The target was an N-acetyltransferase domain-containing protein, possibly a single domain of it. Its site combined strands, whose exposed backbone can pair with a binder, with neighbouring helices and loops rich in nonpolar side chains.

Target sequence: MRDHWGAEEMVAAGRLFYPAENPAFLAEQDGQVIGVVTYEFHADECEITSINSHYAASGIGTALIERVAAEARAHGCRRVWLITTNDNLNALRFYQKRGFRLAALYPGAVDESRTIKLQIPLVGENGIPLHDEIRLELALDPVEAVKDA

Starting minibinder, 72 residues: QEITEVILNLDNDDKGKGSITIRQLKSDPKQKIKILEFFFITYFNRAGLSDSKEKEKIMKFFLKKLKKYLKQ

Folding the sequences together gives this model.
């Protein structure tokens, strides 16, 4: 049987990811942690498993993503990827502006997760019904940038 | 299917004062507590989404983890 995310402790938080066992980079300002990215390596890929900031500033998230990408390149990874949900418009905007591309759509994947054990809300951010998962990818290989020729 | 949560609180304004330092998380127990505290604050403040039962469960979850790490 598939693992259930420590179901009893996680149900109240919905899809709370507890990252203390994952590698991470921290953004610090004036001695305080103000942002965190967690990640995992899977063969030649690097998954971003969570990214958070306590301030709405593009510099923090961007710096964290760039540091993970550098680490993934040093590890020999060919791409960085992540999963977000259909309601998370801020994530979709943020990653695409930074070179991530939509790589897959998993229609109803959140609906299926809702049937397992975790209490996942029907409505997500900005009042958007929560149904689907979306994979975003950033290629790390030195592919020549598209040039005007 | 496993779900990977990505949470962003960002990001239209750059407050880049130049004092932001990016560093790798060390594996010692004090660093685990630091990360735990960061995520507690993140999720607890986000749970201002009006579900007091969810807030209670978030608090119980993080308190349990904190107690575990303080014993290490």
């Amino acid at each position: 049987m598939r693992d259930h995310w420590g179901a009893e402790e996680m149900v109240a938080a919905g899809r709370l990811f507890y990252p203390a066992e994952n590698p991470a980079f921290l953004a610090e300002q004036d001695g305080q942690v103000i942002g965190v990215v967690t990640y995992e390596f899977h063969a030649d890929e690097c998954e971003i498993t969570s990214i958070n900031s306590h301030y709405a500033a593009s510099g923090i998230g961007t710096a964290l993503i760039e540091r993970v990408a550098a680490e993934a390149r040093a590890h020999g990874c060919r791409r960085v990827w992540l999963i977000t949900t259909n309601d998370n418009l801020n994530a979709l905007r943020f990653y695409q502006k930074r070179g991530f591309r939509l790589a897959a759509l998993y229609p109803g994947a959140v609906d299926e997760s809702r049937t397992i054990k975790l209490q996942i809300p029907l409505v997500g951010e900005n009042g958007i019904p929560l149904h689907d998962e979306i994979r975003l990818e950033l290629a790390l290989d030195p592919v020549e940038a598209v040039k005007d020729a | 299917q496993e779900i990977t949560e990505v949470i962003l609180n960002l990001d239209n304004d750059d407050k880049g004062k130049g004092s932001i330092t990016i560093r790798q998380l060390k594996s010692d127990p004090k660093q685990k507590i630091k990360i735990l505290e960061f995520f507690f604050i993140t999720y607890f403040n986000r749970a201002g989404l009006s579900d007091s039962k969810e807030k209670e469960k978030i608090m119980k979850f993080f308190l349990k983890k904190l107690k575990k790490y303080l014993k290490q």

All structures were predicted, and every binding outcome was inferred from them without measurement. Each round modified the template, meaning the best design so far.

## Round 1

I3V, I22V and F61G shortened three side chains. I3 had touched target S113, I22 a patch including target F25, A27 and L64, and F61 target E9 and M10. Judged against the template, the set conferred greatly diminished predicted binding. No reliable pose emerged; lost nonpolar packing was one possible cause.

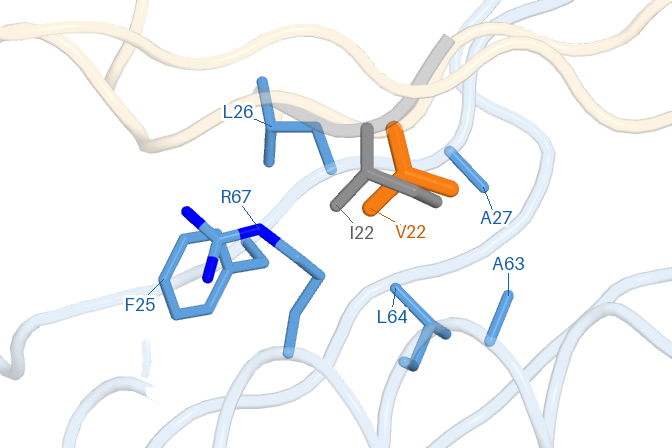
I22V near target F25, A27 and L64, with the old side chain gray, the new one orange and target residues blue. These views use one predicted model apiece and draw its polar contacts as dashes; some don't hold up in repeat predictions, and the text doesn't count them.

## Round 2

L25Y, F39Y and F62Y introduced tyrosines. L25 had rested on target A24 and L26, and F39 on target V36, while F62 had no steady partner. Predicted binding afterwards was much weaker. The binder could not be placed with confidence, leaving the cause open.

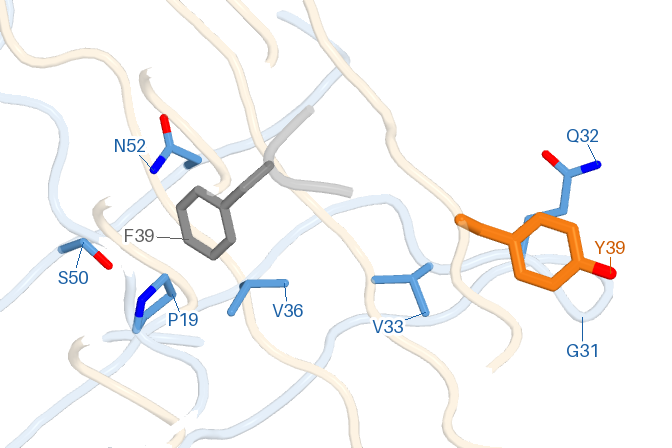
F39Y laid onto the template's pose, near target P19, V36 and N52.

## Round 3

I7P, F39A and K53D came next. I7 had grazed target I51 and N52, F39 had met target V36, and K53 lacked a steady contact. For this variant, computed affinity declined. The binder shifted, bringing A39 against target L16 and F17. Proline, lacking a backbone NH, may have suited the binder's first strand poorly.

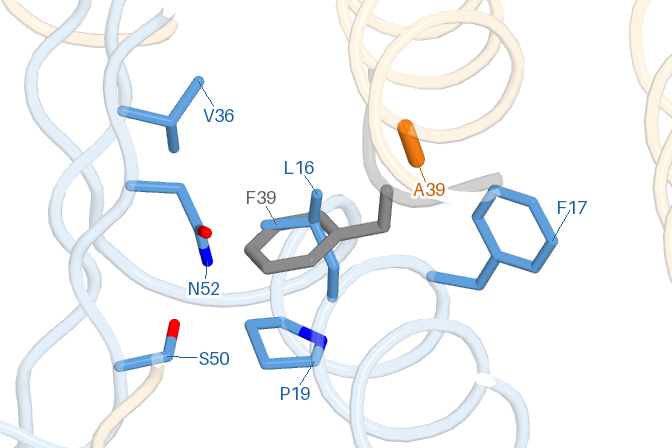
F39A with target L16, F17 and V36.

## Round 4

I3L, D13E, L36I and F61Y were combined. I3 had touched target S113 and F61 target E9 and M10; the others had little or no contact. The substitutions weakened the modelled interaction. In a shifted pose, I36 reached target F17 and A20, perhaps too little to offset Y61 disengaging and L3 only brushing target T49.

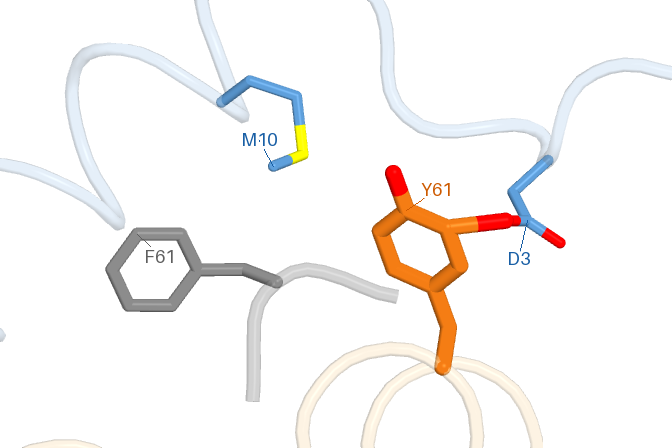
F61Y near target D3 and M10, with the old binder laid onto the new pose.

## Round 5

Q1P, Q31N, K34D and F62T altered one well-engaged residue, K34, which had formed a salt bridge with target E28. The predicted effect was strongly unfavorable for binding. No dependable pose resulted, though aspartate beside that glutamate could have turned attraction into repulsion.

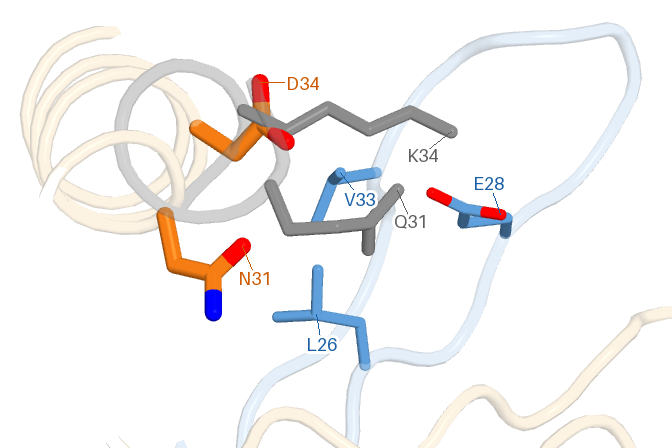
K34D and Q31N with target L26, E28 and V33.

## Round 6

T4R, Q24M and K65I replaced a threonine hydrogen-bonded to target E47, a glutamine lying on target F25 and an unengaged lysine. Together they weakened predicted binding. M24 stayed on target F25 and I65 found target F17, but R4 had no steady partner, suggesting that arginine could not fill threonine's role.

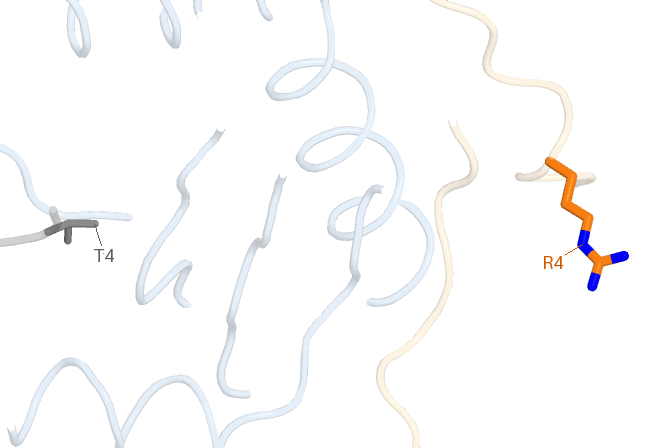
T4R, with the old binder laid onto the new pose and no target residue close enough to draw.

## Round 7

Q1K and D13N accompanied F39Y. Q1 had grazed target Y106, D13 the target loop around A57, and F39 had rested on target V36. Relative to the template, they conferred sharply diminished computed binding. With no trustworthy pose, contacts offered no explanation.

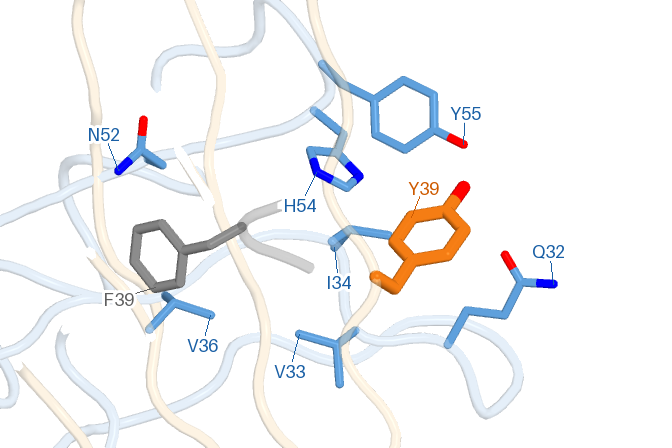
F39Y laid onto the template's pose, near target V36, N52 and H54.

## Round 8

D13E, K32M and F39W changed the lightly engaged D13, the lysine paired with target E21 and the ring on target V36. Modelled binding was weaker. M32 met target L16, F17 and P19, and W39 hydrogen-bonded to the backbone of target E9. The shifted pose also broke the bridge from K34 to target E28, so the losses may have outweighed the gains.

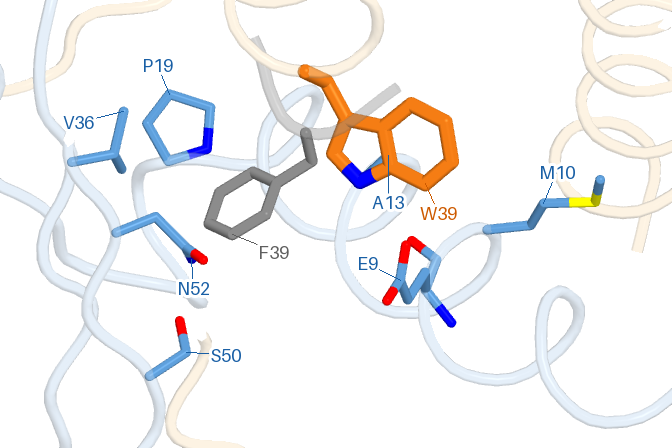
F39W with target E9, A13 and V36.

## Round 9

I41Y, K57E and F62M involved one steady contact, that of I41 with target H54. Predicted affinity declined. Y41 kept that partner, but the binder moved and F39 left target V36, a possible source of the loss.

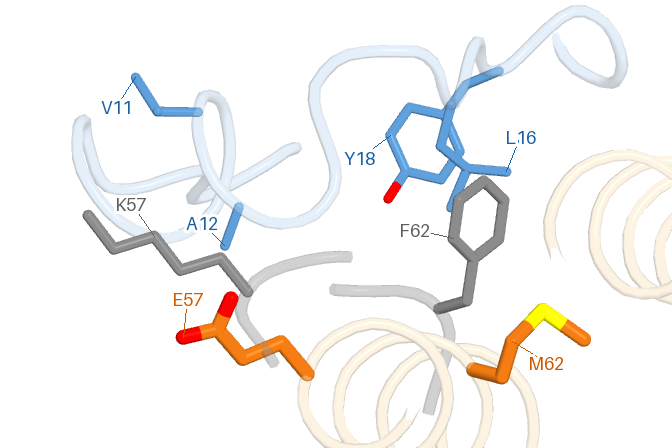
K57E and F62M near target A12, L16 and Y18.

## Round 10

Q1N, D13T, R23Y and E54W replaced three marginal residues and R23, which had bonded to the backbone of target L26 and bridged to target E28. They weakened the predicted interaction. The pose was uncertain, but tyrosine could not have preserved the salt bridge, which may have mattered.

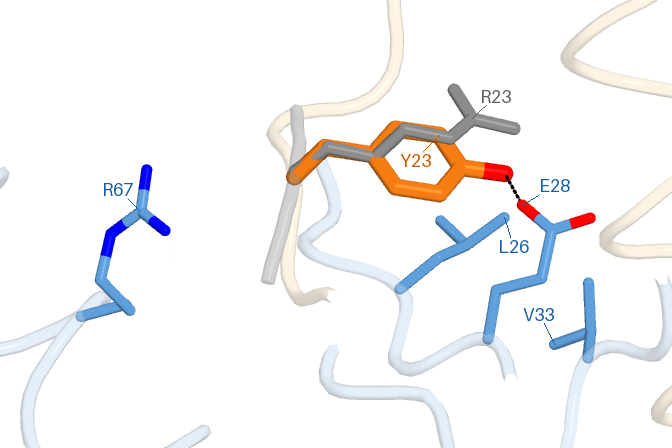
R23Y with target L26 and E28.

## Round 11

L25F, I41R and K64I changed residues that had contacted target A24 and L26, target H54 and target E9, respectively. The computed effect on binding was unfavorable. F25 retained leucine's contacts, so likelier causes were the looser fit of R41 and the lost salt bridge to target E9.

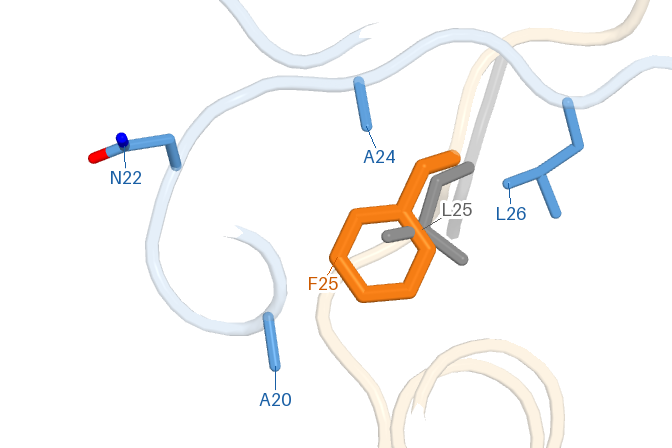
L25F with target A24 and L26.

## Round 12

N12L, S19P and Q24P were made together. N12 had hydrogen-bonded to target R93, S19 had skimmed target E28 to D30, and Q24 had lain on target F25. The combination improved predicted binding and became the template.

In the shifted pose, L12 paired its backbone with target H54 and lay against that residue and target Y55. I7 gained packing on target I51, F94 and Y95, and P24 stayed on target F25. Added nonpolar burial and stiffening by the prolines may both have helped, though no substitution was tested alone.

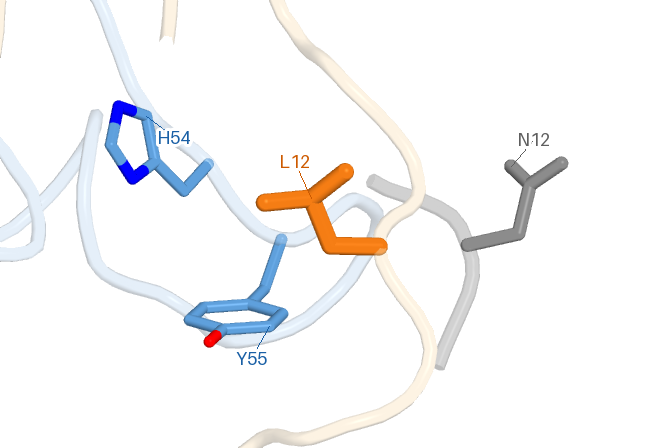
N12L beside target H54 and Y55, with the old binder laid onto the new pose.

## Round 13

K32R, Y43W and F61Y followed. In the new template, K32 had grazed target Y18 and A20, Y43 had bonded to the backbone of target F17, and F61 had touched target E9, M10 and L16. Against that template, they conferred diminished predicted binding. R32 gained hydrogen bonds, but W43 lacked tyrosine's, and I7 left target I51, F94 and Y95, plausibly the greater cost.

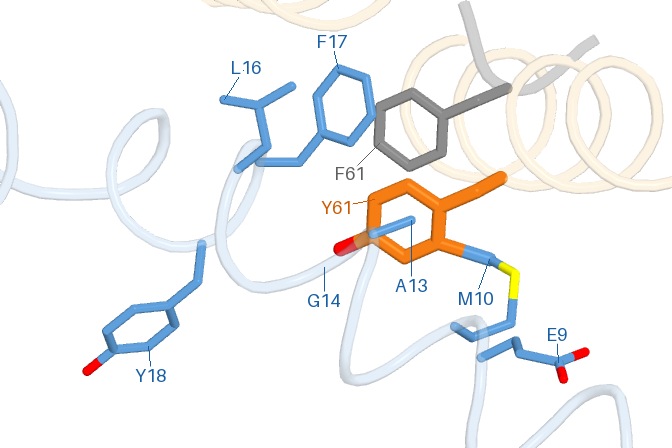
F61Y with target M10, A13 and F17.

## Round 14

I3F, P24D and K32M replaced the proline on target F25 and two lightly engaged residues. Computed binding was about the same, and the template was kept. F3 reached target V110, S113 and I120, D24 bridged to target R67, and M32 met target L16, F17 and P19. Losses such as L25 leaving target L26 may have cancelled these gains.

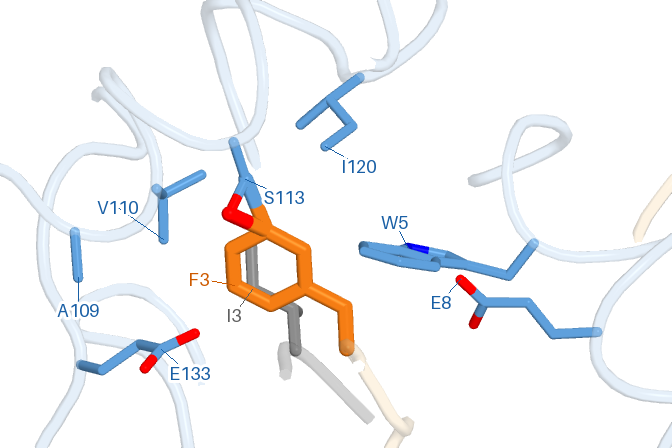
I3F with target V110, S113 and I120.

## Round 15

I3V, N9H and K17E altered binder loops. I3 and N9 had made only glancing contacts, while the K17 backbone had bonded to target D30. Predicted affinity held roughly steady, so the template stayed. V3 settled on target T85 and E133 while E17 lost the bond, possibly an even trade.

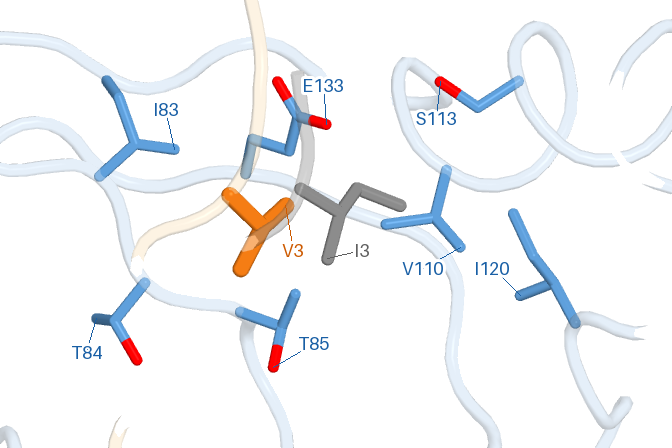
I3V with target T85 and E133.

## Round 16

I3Y, D11E and K17M changed the loosely held I3 and the partners of target A56 and D30. They weakened the modelled interaction. M17 met target Q29 and Y55, but Y3 found no steady contact. L8 and L10 lost backbone bonds to target S53, which probably contributed.

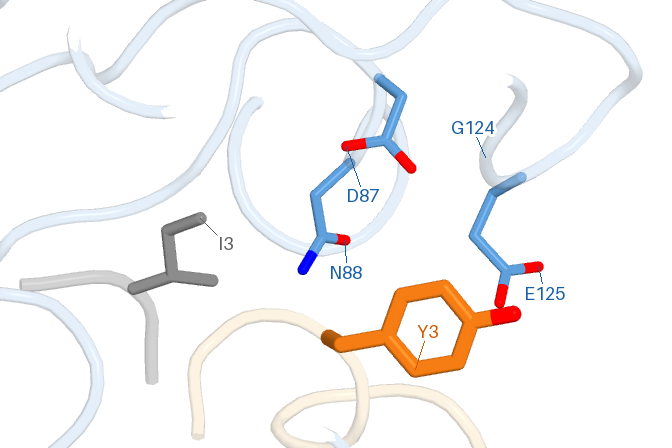
I3Y near target D87, N88 and E125, with the old binder laid onto the new pose.

## Round 17

I7W, I20E and F62V replaced nonpolar contacts: I7 with target I51, A91, F94 and Y95, I20 with target Q29 and I34, and F62 with target Y18. The predicted effect on binding was unfavorable. W7 lay on target A12 instead, perhaps too bulky for the earlier site. E20 gained hydrogen bonds but brought its negative charge close to target D30.

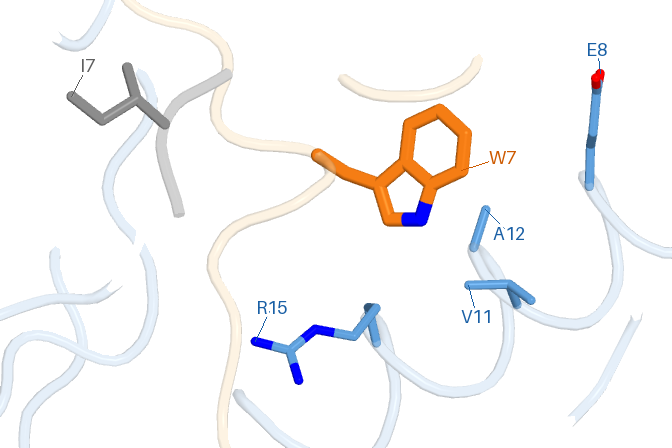
I7W near target A12 and R15, with the old binder laid onto the new pose.

## Round 18

D13P, L25Y, Q31D and T42L were combined. L25 had rested on target A24 and L26, T42 had hydrogen-bonded to target H54, and the others were peripheral. The set improved computed binding and was carried forward.

Y25 kept leucine's contacts and added target A20, L42 lay against target N52, and F38 gained target S53. Broader packing may have outweighed several lost hydrogen bonds. L25Y, also present in round 2, was evidently tolerated in this setting.

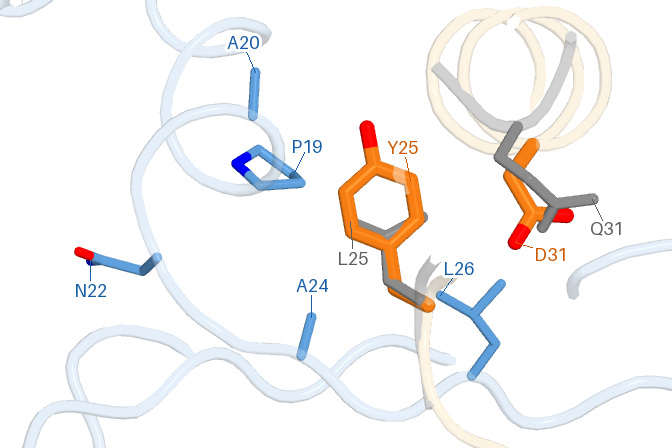
L25Y and Q31D with target A20, A24 and L26.

## Round 19

T21I, F39Y and F61A were applied to that template. T21 had paired with the backbone of target E28, F39 had covered target L16, P19 and V36, and F61 target V11, A13, L16 and F17. The trio conferred improved predicted binding and became the template.

I21 and Y39 kept the earlier contacts, A61 only brushed target L16, and L8 gained target S53. These contacts did not readily explain the gain, although isoleucine's preference for strands may have helped. Compared with rounds 2 and 7, the result suggested that F39Y variants depended on their other substitutions or the pose.

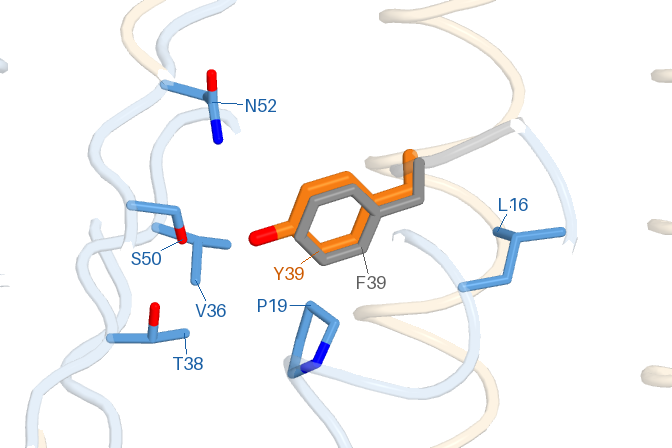
F39Y with target L16, P19 and V36.

## Overall design and target preferences

The round 19 design was the best, with far better predicted binding than the start and a confidently modelled interface. It carried N12L, D13P, S19P, T21I, Q24P, L25Y, Q31D, F39Y, T42L and F61A.

Final sequence: QEITEVILNLDLPDKGKGPIIIRPYKSDPKDKIKILEFYFILYFNRAGLSDSKEKEKIMKAFLKKLKKYLKQ

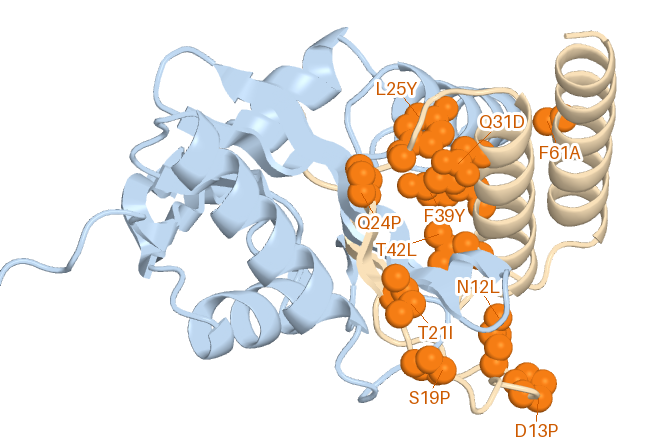
The final complex, with the target pale blue, the binder pale orange and side chains that differ from the start as orange spheres.

The predictions favored backbone pairing along two stretches: binder positions 4 to 7 with target T49, I51, S53 and I83, and binder positions 21 to 25 with target E28, L26 and A24. Aliphatic side chains accompanied this pairing, with V6 and L8 around target I51, L12 on target H54 and Y55, I20 on target I34 and I60, and I22 on target A27 and L64.

Aromatic rings suited binder positions 25, 38 and 39, covering the target surface around L26, V36 and H54. Positive charges at binder positions 23 and 34 complemented target E28, and a small polar residue fitted position 4. Position 61 did not need a large side chain in the final setting.

Because substitutions always came in groups, the cautions remained tentative. The predictions disfavored variants that removed the charges facing target E28, put proline or tryptophan at binder position 7, placed arginine at 4, introduced an acid at 20 or shortened I22.